# Mutating a minibinder against a Eubacteriales response regulator

The target is a response regulator from Eubacteriales, or possibly one domain of it.

Target sequence: MNILVIDNDPAELERLTACLQEKGADVKVTAFTDPLLAVKYGYNNPVDVVYAKTDMRGLGGEDVARLLRNIHPDIRIELQDT

Starting binder sequence: MEEAIEFFFKILAKINKNEDEKELEKELSELAEKTKKLIAFFHEKGGGYSSLYDAFLFFIAELFKTKDKRKRRIALKQLLEIYRIMAERAKAAQ

In silico complex, binder last:
């Protein structure tokens, strides 16, 4: 399972990443503080689930979700508040 | 410049509806020559925190350079979605 995690705050990003890695045996977590880099990653790599902070600089979580859905139509979106 | 942006994306929307890959390649080649000034304009606006202009620049380059038909269609859809987000932001700012 390929999980993408996006949050401008590095501390929150690290905490969510660690939490997700504990929950699955075959979980690969890839993390970005920069939402555009995350979209570029999804364009070139498989992504099954994305956890994205709703309020981010530049591209918000909803924008990223729309862009990633065009790349991976079956992607699961988990928007994170706060 | 807003009229030029709108005209460009209207052309992209028409191209996206065309399922003939040969015709798509022809239309994109013609469009690339006509869009150099628009691309230069977006270069001036880009270079921030993951701005929509930076996203546009990435996918416009992919649209014109990729040999993969599937990736080309994805890049085209990405550009149209970026335009929709731009339009939503412009409307909210009024």

Every structure and every effect on binding described here comes from a computational prediction, not a measurement.

## Phe58Gln, Gln78Tyr and Glu81Asp

This candidate is far less likely to bind, by the model, than the starting design, which remains the reference. Originally, binder Phe58 lies against target Lys40 and Tyr43, Gln78 hydrogen-bonds to target Asn70 and the Leu67 backbone, and Glu81 forms a salt bridge with target Arg66. Losing an aromatic ring, adding bulk and shortening an acid could each do harm, but the model cannot place the candidate reliably, so the cause stays open.

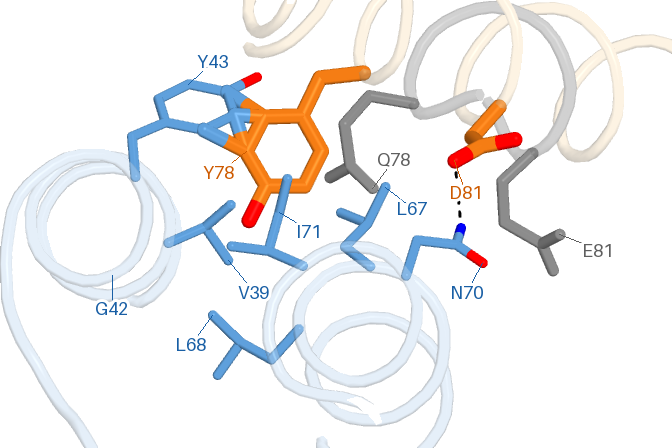
Gln78Tyr and Glu81Asp near target Tyr43, Leu67, Asn70 and Ile71, with old side chains gray, new ones orange and target residues blue. Only one of the repeated predictions is pictured each time, with dashes for its possible hydrogen bonds; a bond that most other predictions lack is treated as absent in the text.

## Leu57Asp, Lys71Arg and Gln78Ser

Predicted binding is stronger, and this candidate becomes the reference. Binder Arg71 does what the lysine did, resting on target Tyr43 and hydrogen-bonding to Asn44. The small Ser78 gives up the glutamine's hydrogen bonds and only grazes target Leu67 and Asn70, while position 57 has no consistent contact either way. These contacts do not explain the gain, though they suggest that Gln78 is dispensable.

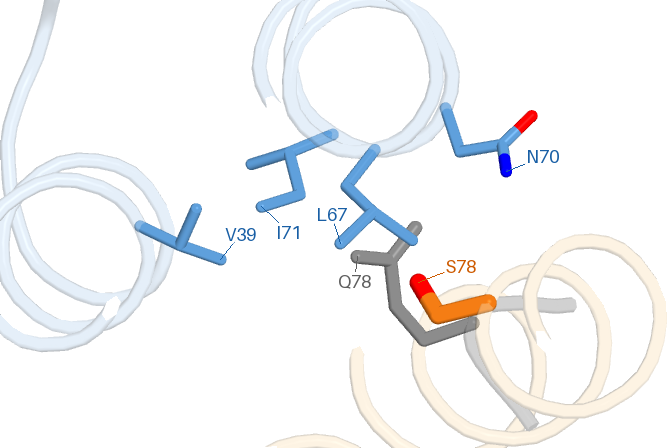
Gln78Ser beside target Val39, Leu67, Asn70 and Ile71.

## Tyr49Asp, Asp54Pro and Arg89Lys

Together these mutations are expected to hurt, so the reference stays. Binder Lys89 keeps the salt bridge to target Asp63 but loses the arginine's hydrogen bond to the target's Gly58 backbone. Pro54 gains contact with target Leu36, although proline tends to strain a helix. In the binder's loop, Asp49 loses the tyrosine's light contact, and Ser50 lets go of target Asp34, Pro35 and Leu59.

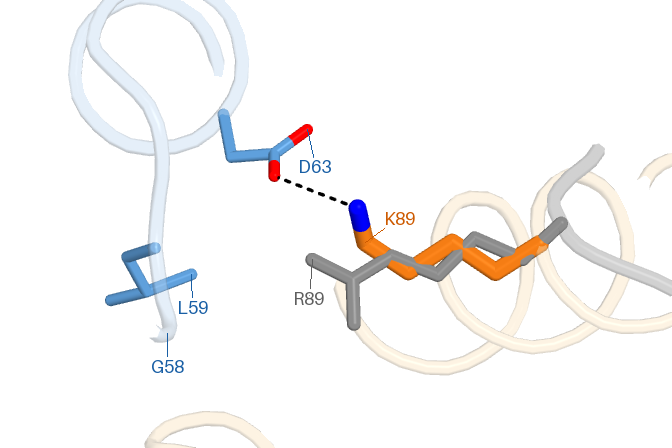
Arg89Lys with target Gly58, Leu59 and Asp63.

## Glu62Lys, Glu81Asn and Arg89Lys

The candidate is inferior by the score and is set aside. Binder Lys62 still touches target Tyr43 but no longer hydrogen-bonds to it, and neutral Asn81 loses the salt bridge to target Arg66. This time Lys89 keeps its bonds to both target Gly58 and Asp63, so the two lost acids are the likelier cause.

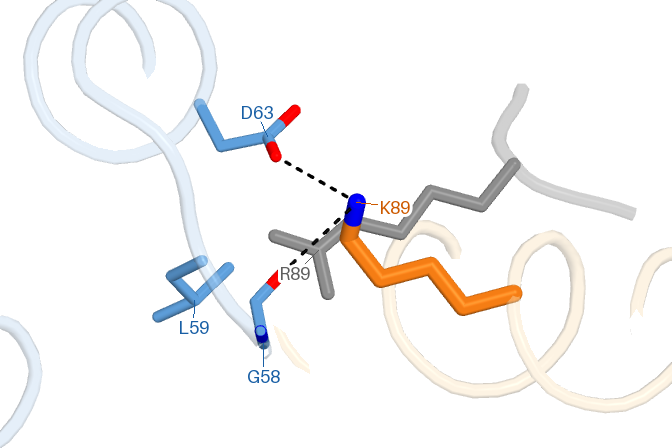
Arg89Lys near target Gly58, Leu59 and Asp63, with the old binder overlaid on the new pose.

## Glu62Ile, Arg71Trp and Glu81Leu

Predicted binding is much weaker, and the reference is unchanged. Hydrophobic side chains replace three charged ones that bond to target Tyr43, Asn44 and Arg66. No trustworthy pose emerges, but a reasonable inference is that these target residues need polar partners.

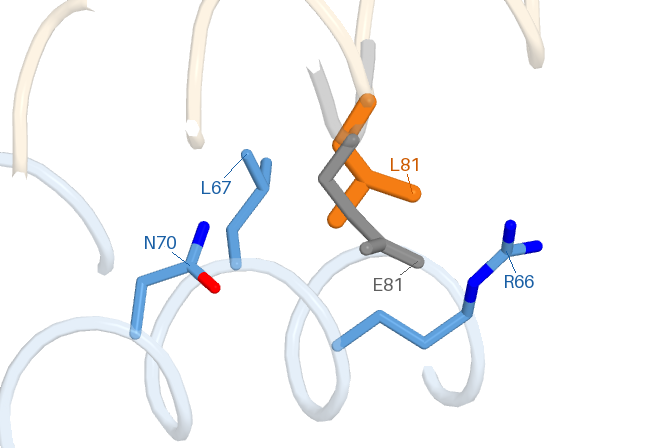
Glu81Leu beside target Arg66, Leu67 and Asn70.

## Tyr49Glu, Ile82Phe and Glu88Asp

By the model, this candidate is less likely to bind, and it is dropped. Binder Phe82 reaches target Leu36 and Leu67, where the isoleucine only brushed Leu67, and Glu49 remains marginal. Asp88, one carbon shorter than glutamate, loses the salt bridge to target Arg66, and binder Ser50 loses its hold on target Asp34. The extra hydrophobic packing apparently cannot make up for this.

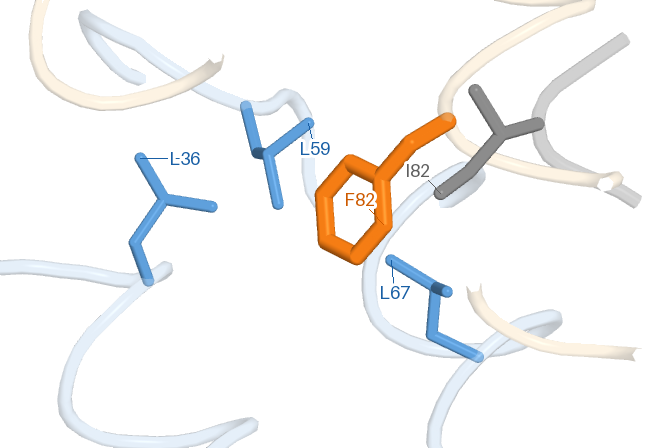
Ile82Phe among target Leu36, Leu59 and Leu67.

## Arg71Ile, Ile85Lys and Arg89His

The result is far inferior by the score, so the reference holds. The binder shifts, and all three positions disengage: 71 from target Tyr43 and Asn44, 85 from target Asp63, and 89 from target Gly58 and Asp63. Both arginines sit on the binder's fourth helix, and removing them together plausibly unmoors it.

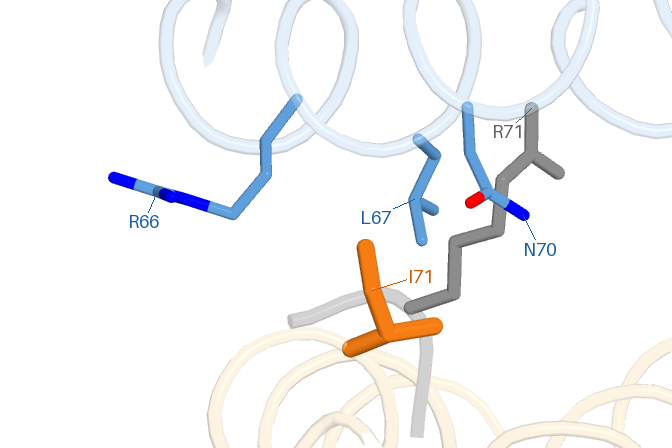
Arg71Ile with target Arg66, Leu67 and Asn70, the old binder superimposed on the new pose.

## Ala55Met, Ile74Val and Arg89Ala

Predicted binding weakens, and none of these is kept. Binder Met55 packs more extensively than alanine, against target Leu36, Val39 and Lys40, and Val74 retains the contacts with target Tyr43 and Ile71. Ala89, however, can bond to neither target Gly58 nor Asp63. That aspartate loses its counter-charge and now has binder Glu81 close by, a likely source of repulsion.

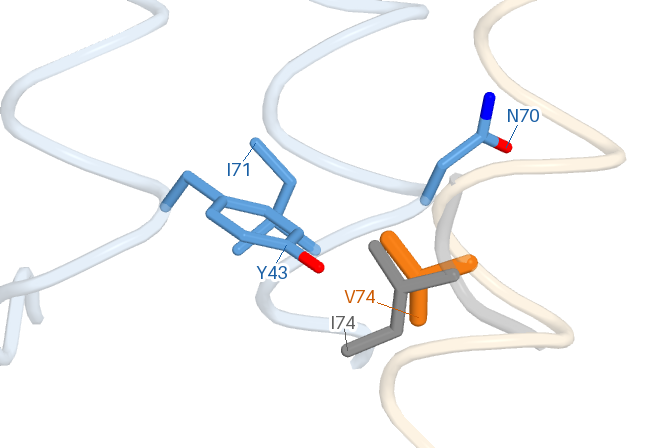
Ile74Val against target Tyr43, Asn70 and Ile71.

## Ser50Thr, Ile74Phe and Ile85Leu

These conservative-looking mutations are expected to hurt badly and are discarded. Binder Thr50 makes none of the serine's contacts with target Asp34, Pro35, Leu36 and Leu59. Phe74 trades target Tyr43 for Asn70, while Leu85 stays on target Asp63. The bonds from binder Glu62 to target Tyr43 and from binder Glu88 to target Arg66 also break, suggesting that added bulk at 50 or 74 unsettles the whole fit.

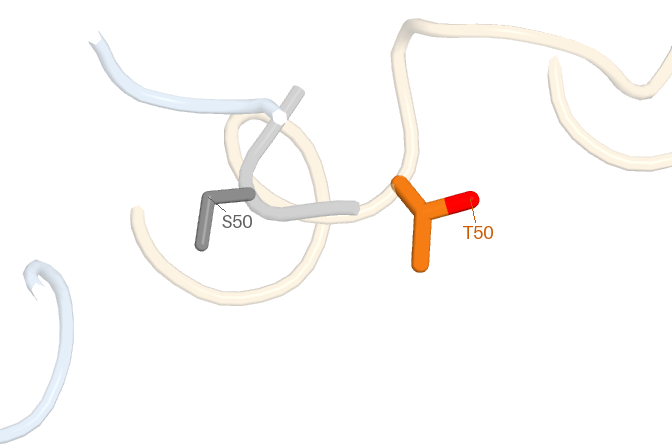
Ser50Thr, with the old binder overlaid on the new pose and no target residue near enough to draw.

## Phe58Trp, Glu62Gln and Ala75Leu

This combination is inferior by the score, leaving the reference in place. Binder Trp58 covers target Lys40 and Tyr43 as the phenylalanine did, and Leu75 leans on that tyrosine more firmly than alanine. Gln62 loses the glutamate's hydrogen bond to it, however, and binder Ser50 loses contacts again. Once more, added packing seems a poor exchange for polar bonds.

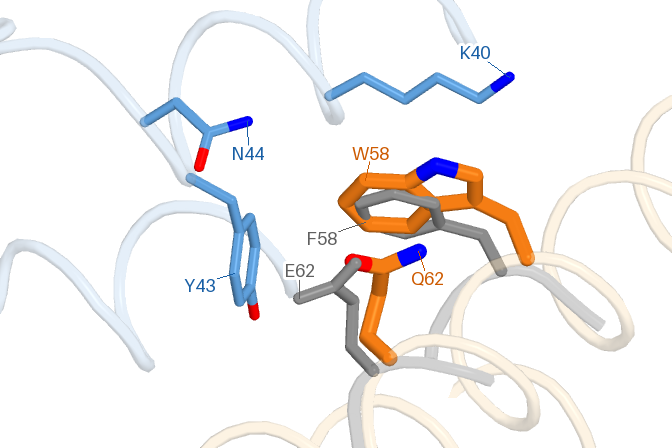
Phe58Trp and Glu62Gln near target Lys40, Tyr43 and Asn44.

## Glu81Ser, Arg84Glu and Glu88Lys

The model rates this candidate less likely to bind, and the reference stands. Binder Ser81 exchanges its salt bridge to target Arg66 for a hydrogen bond to Asn70. Glu84 supplies a new bridge to Arg66, which the old arginine only skimmed. Lys88 forfeits its own bridge and puts a positive charge where an acid served, the most plausible liability.

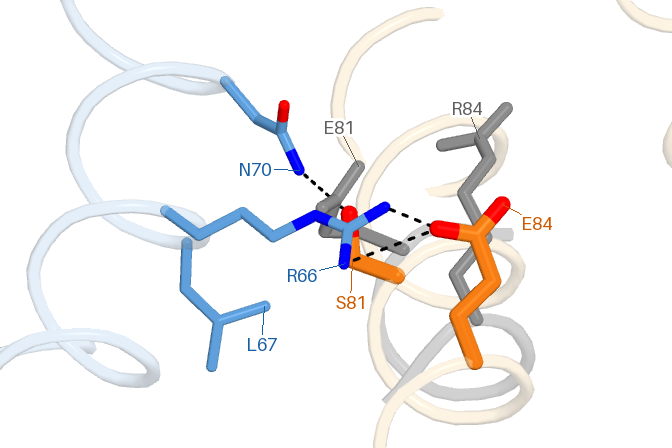
Glu81Ser and Arg84Glu with target Arg66, Leu67 and Asn70.

## Glu81Ser, Tyr83His and Arg84Glu

The model rates this candidate more likely to bind, and it becomes the reference. Binder Ser81 and Glu84 behave as in the previous candidate, but Glu88 survives, so target Arg66 pairs with two glutamates and no longer has an arginine at 84 beside it. Binder Lys77 and Ser78 also engage target Asn70, and Phe59 reaches target Leu67. Position 83 has no consistent contact before or after. The comparison points to Glu88 as important, although an indirect benefit from His83 cannot be excluded.

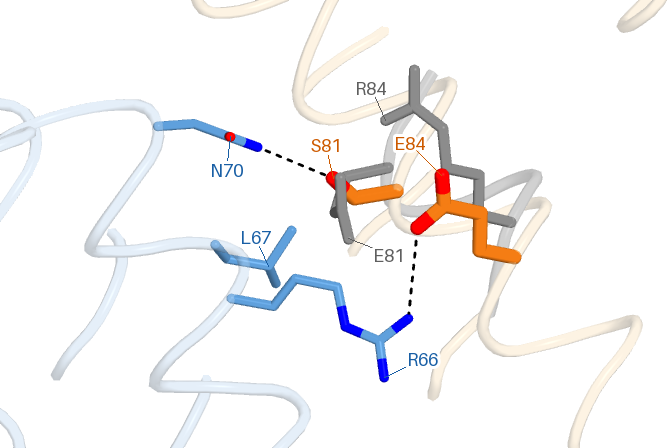
Glu81Ser and Arg84Glu beside target Arg66, Leu67 and Asn70.

## Asn16Asp, Lys22Gly and Glu84Asp

Predicted binding is weaker than for the new reference, which is retained. Binder Asp84 has the charge but apparently not the reach, and the salt bridge to target Arg66 dwindles to a glancing contact. Positions 16 and 22 stay off the interface, though glycine could loosen the binder's second helix.

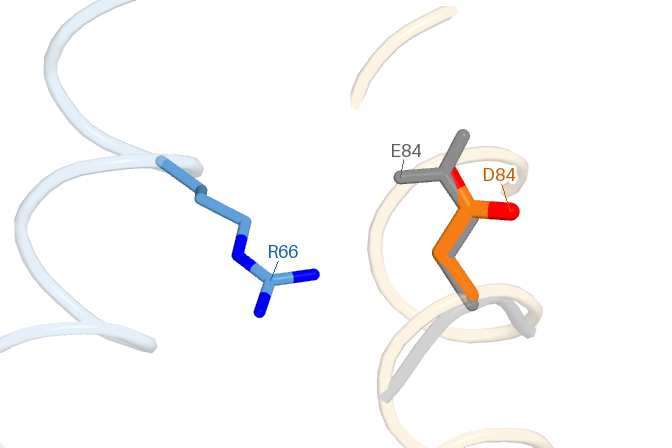
Glu84Asp and target Arg66.

## Glu19Asp, Leu38Phe and Ser51Met

The score is essentially unchanged, and the reference stays. Binder Met51 spreads across target Pro35, Leu36, Gly58 and Leu59, whereas the serine only grazed Gly58. Meanwhile binder Ser50 loses its bonds to target Asp34 and Leu36, so one way of holding this patch seems to replace another. Positions 19 and 38 remain away from the target.

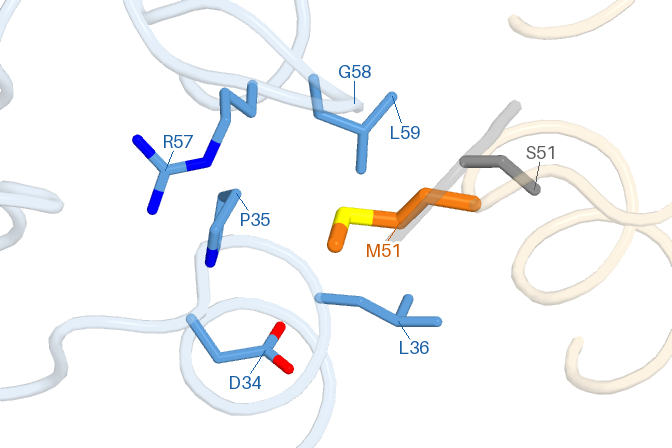
Ser51Met with target Asp34, Pro35, Leu36, Arg57, Gly58 and Leu59.

## Phe9Gln, Ser51Met and Glu62Gln

This set is expected to hurt and is not carried forward. Binder Met51 makes the same exchange with Ser50, which directs suspicion to the other two mutations. Gln62 touches target Tyr43 without the hydrogen bond, perhaps because an amide is a weaker acceptor than a carboxylate. Position 9 is off the interface, but losing its ring might destabilize the binder.

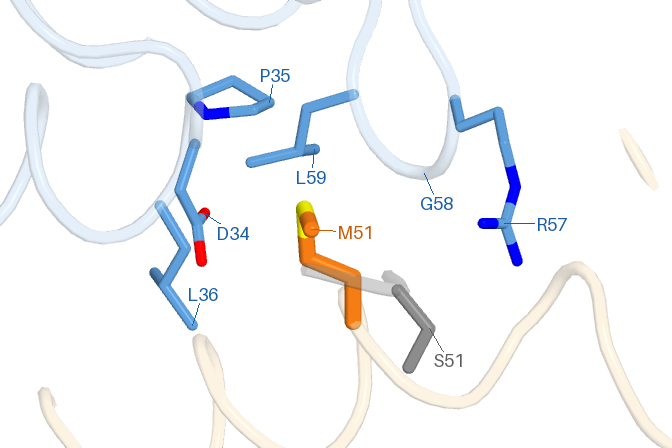
Ser51Met near target Pro35, Leu36, Gly58 and Leu59.

## Lys45Arg, Tyr49Phe and Ser81Asp

Predicted binding is far weaker, so the reference is kept. Binder Asp81 retains the hydrogen bond to target Asn70 and even adds a salt bridge to Arg66, while position 45 remains out of contact. Phe49 loses the tyrosine's packing on target Arg57, binder Ser50 leaves target Leu36, and binder Phe59 leaves target Leu67. A third acid may overcrowd Arg66, but the contacts do not readily explain so large a drop.

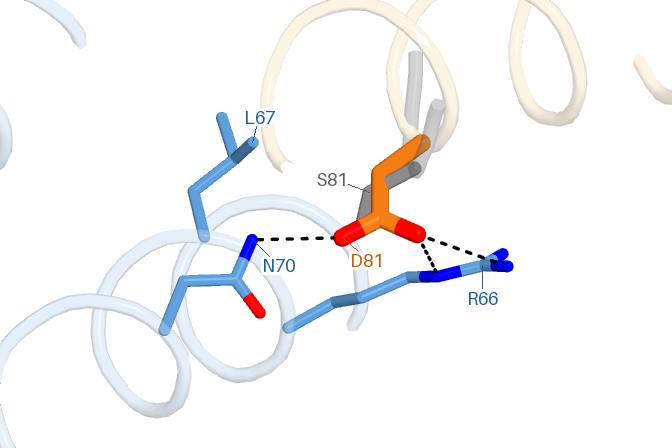
Ser81Asp beside target Arg66, Leu67 and Asn70.

## What the predictions favor

The best design carries Leu57Asp, Lys71Arg, Gln78Ser, Glu81Ser, Tyr83His and Arg84Glu. It is far superior to the start by the score, and its interface is modelled with confidence.

Final binder sequence: MEEAIEFFFKILAKINKNEDEKELEKELSELAEKTKKLIAFFHEKGGGYSSLYDAFDFFIAELFKTKDKRRRRIALKSLLSIHEIMAERAKAAQ

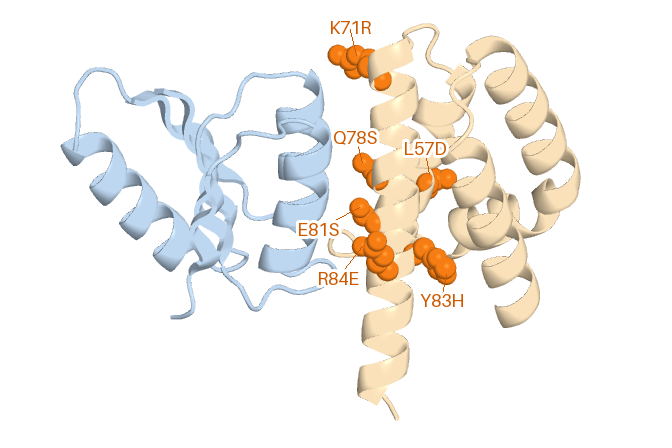
The final complex, with the target pale blue, the binder pale orange and side chains that differ from the start as orange spheres.

Because mutations came in groups, preferences at single positions are inferences. The predictions favor a hydrophobic center, with binder Phe58, Phe59 and Ile74 surrounding target Tyr43 and extending to Val39, Lys40, Leu67 and Ile71. Polar partners border it: binder Glu62 for the target's Tyr43 hydroxyl, and a long basic residue at 71 for target Asn44.

Along the binder's fourth helix, the model favors small serines at 78 and 81 for target Asn70, glutamates at 84 and 88 for target Arg66, and Ile85 and Arg89 for target Asp63. In the binder's loop, Tyr49 meets target Arg57 and Ser50 holds target Asp34, Pro35 and Leu36. Methionine at 51 can cover part of that patch, with no evident gain.

The changes to avoid are shortening the glutamates at 84 and 88, reversing the charge at 88, placing aspartate at 81, and removing the charge at 62, 71 or 89. Extra hydrophobic bulk is not expected to help when it comes at the cost of these polar bonds.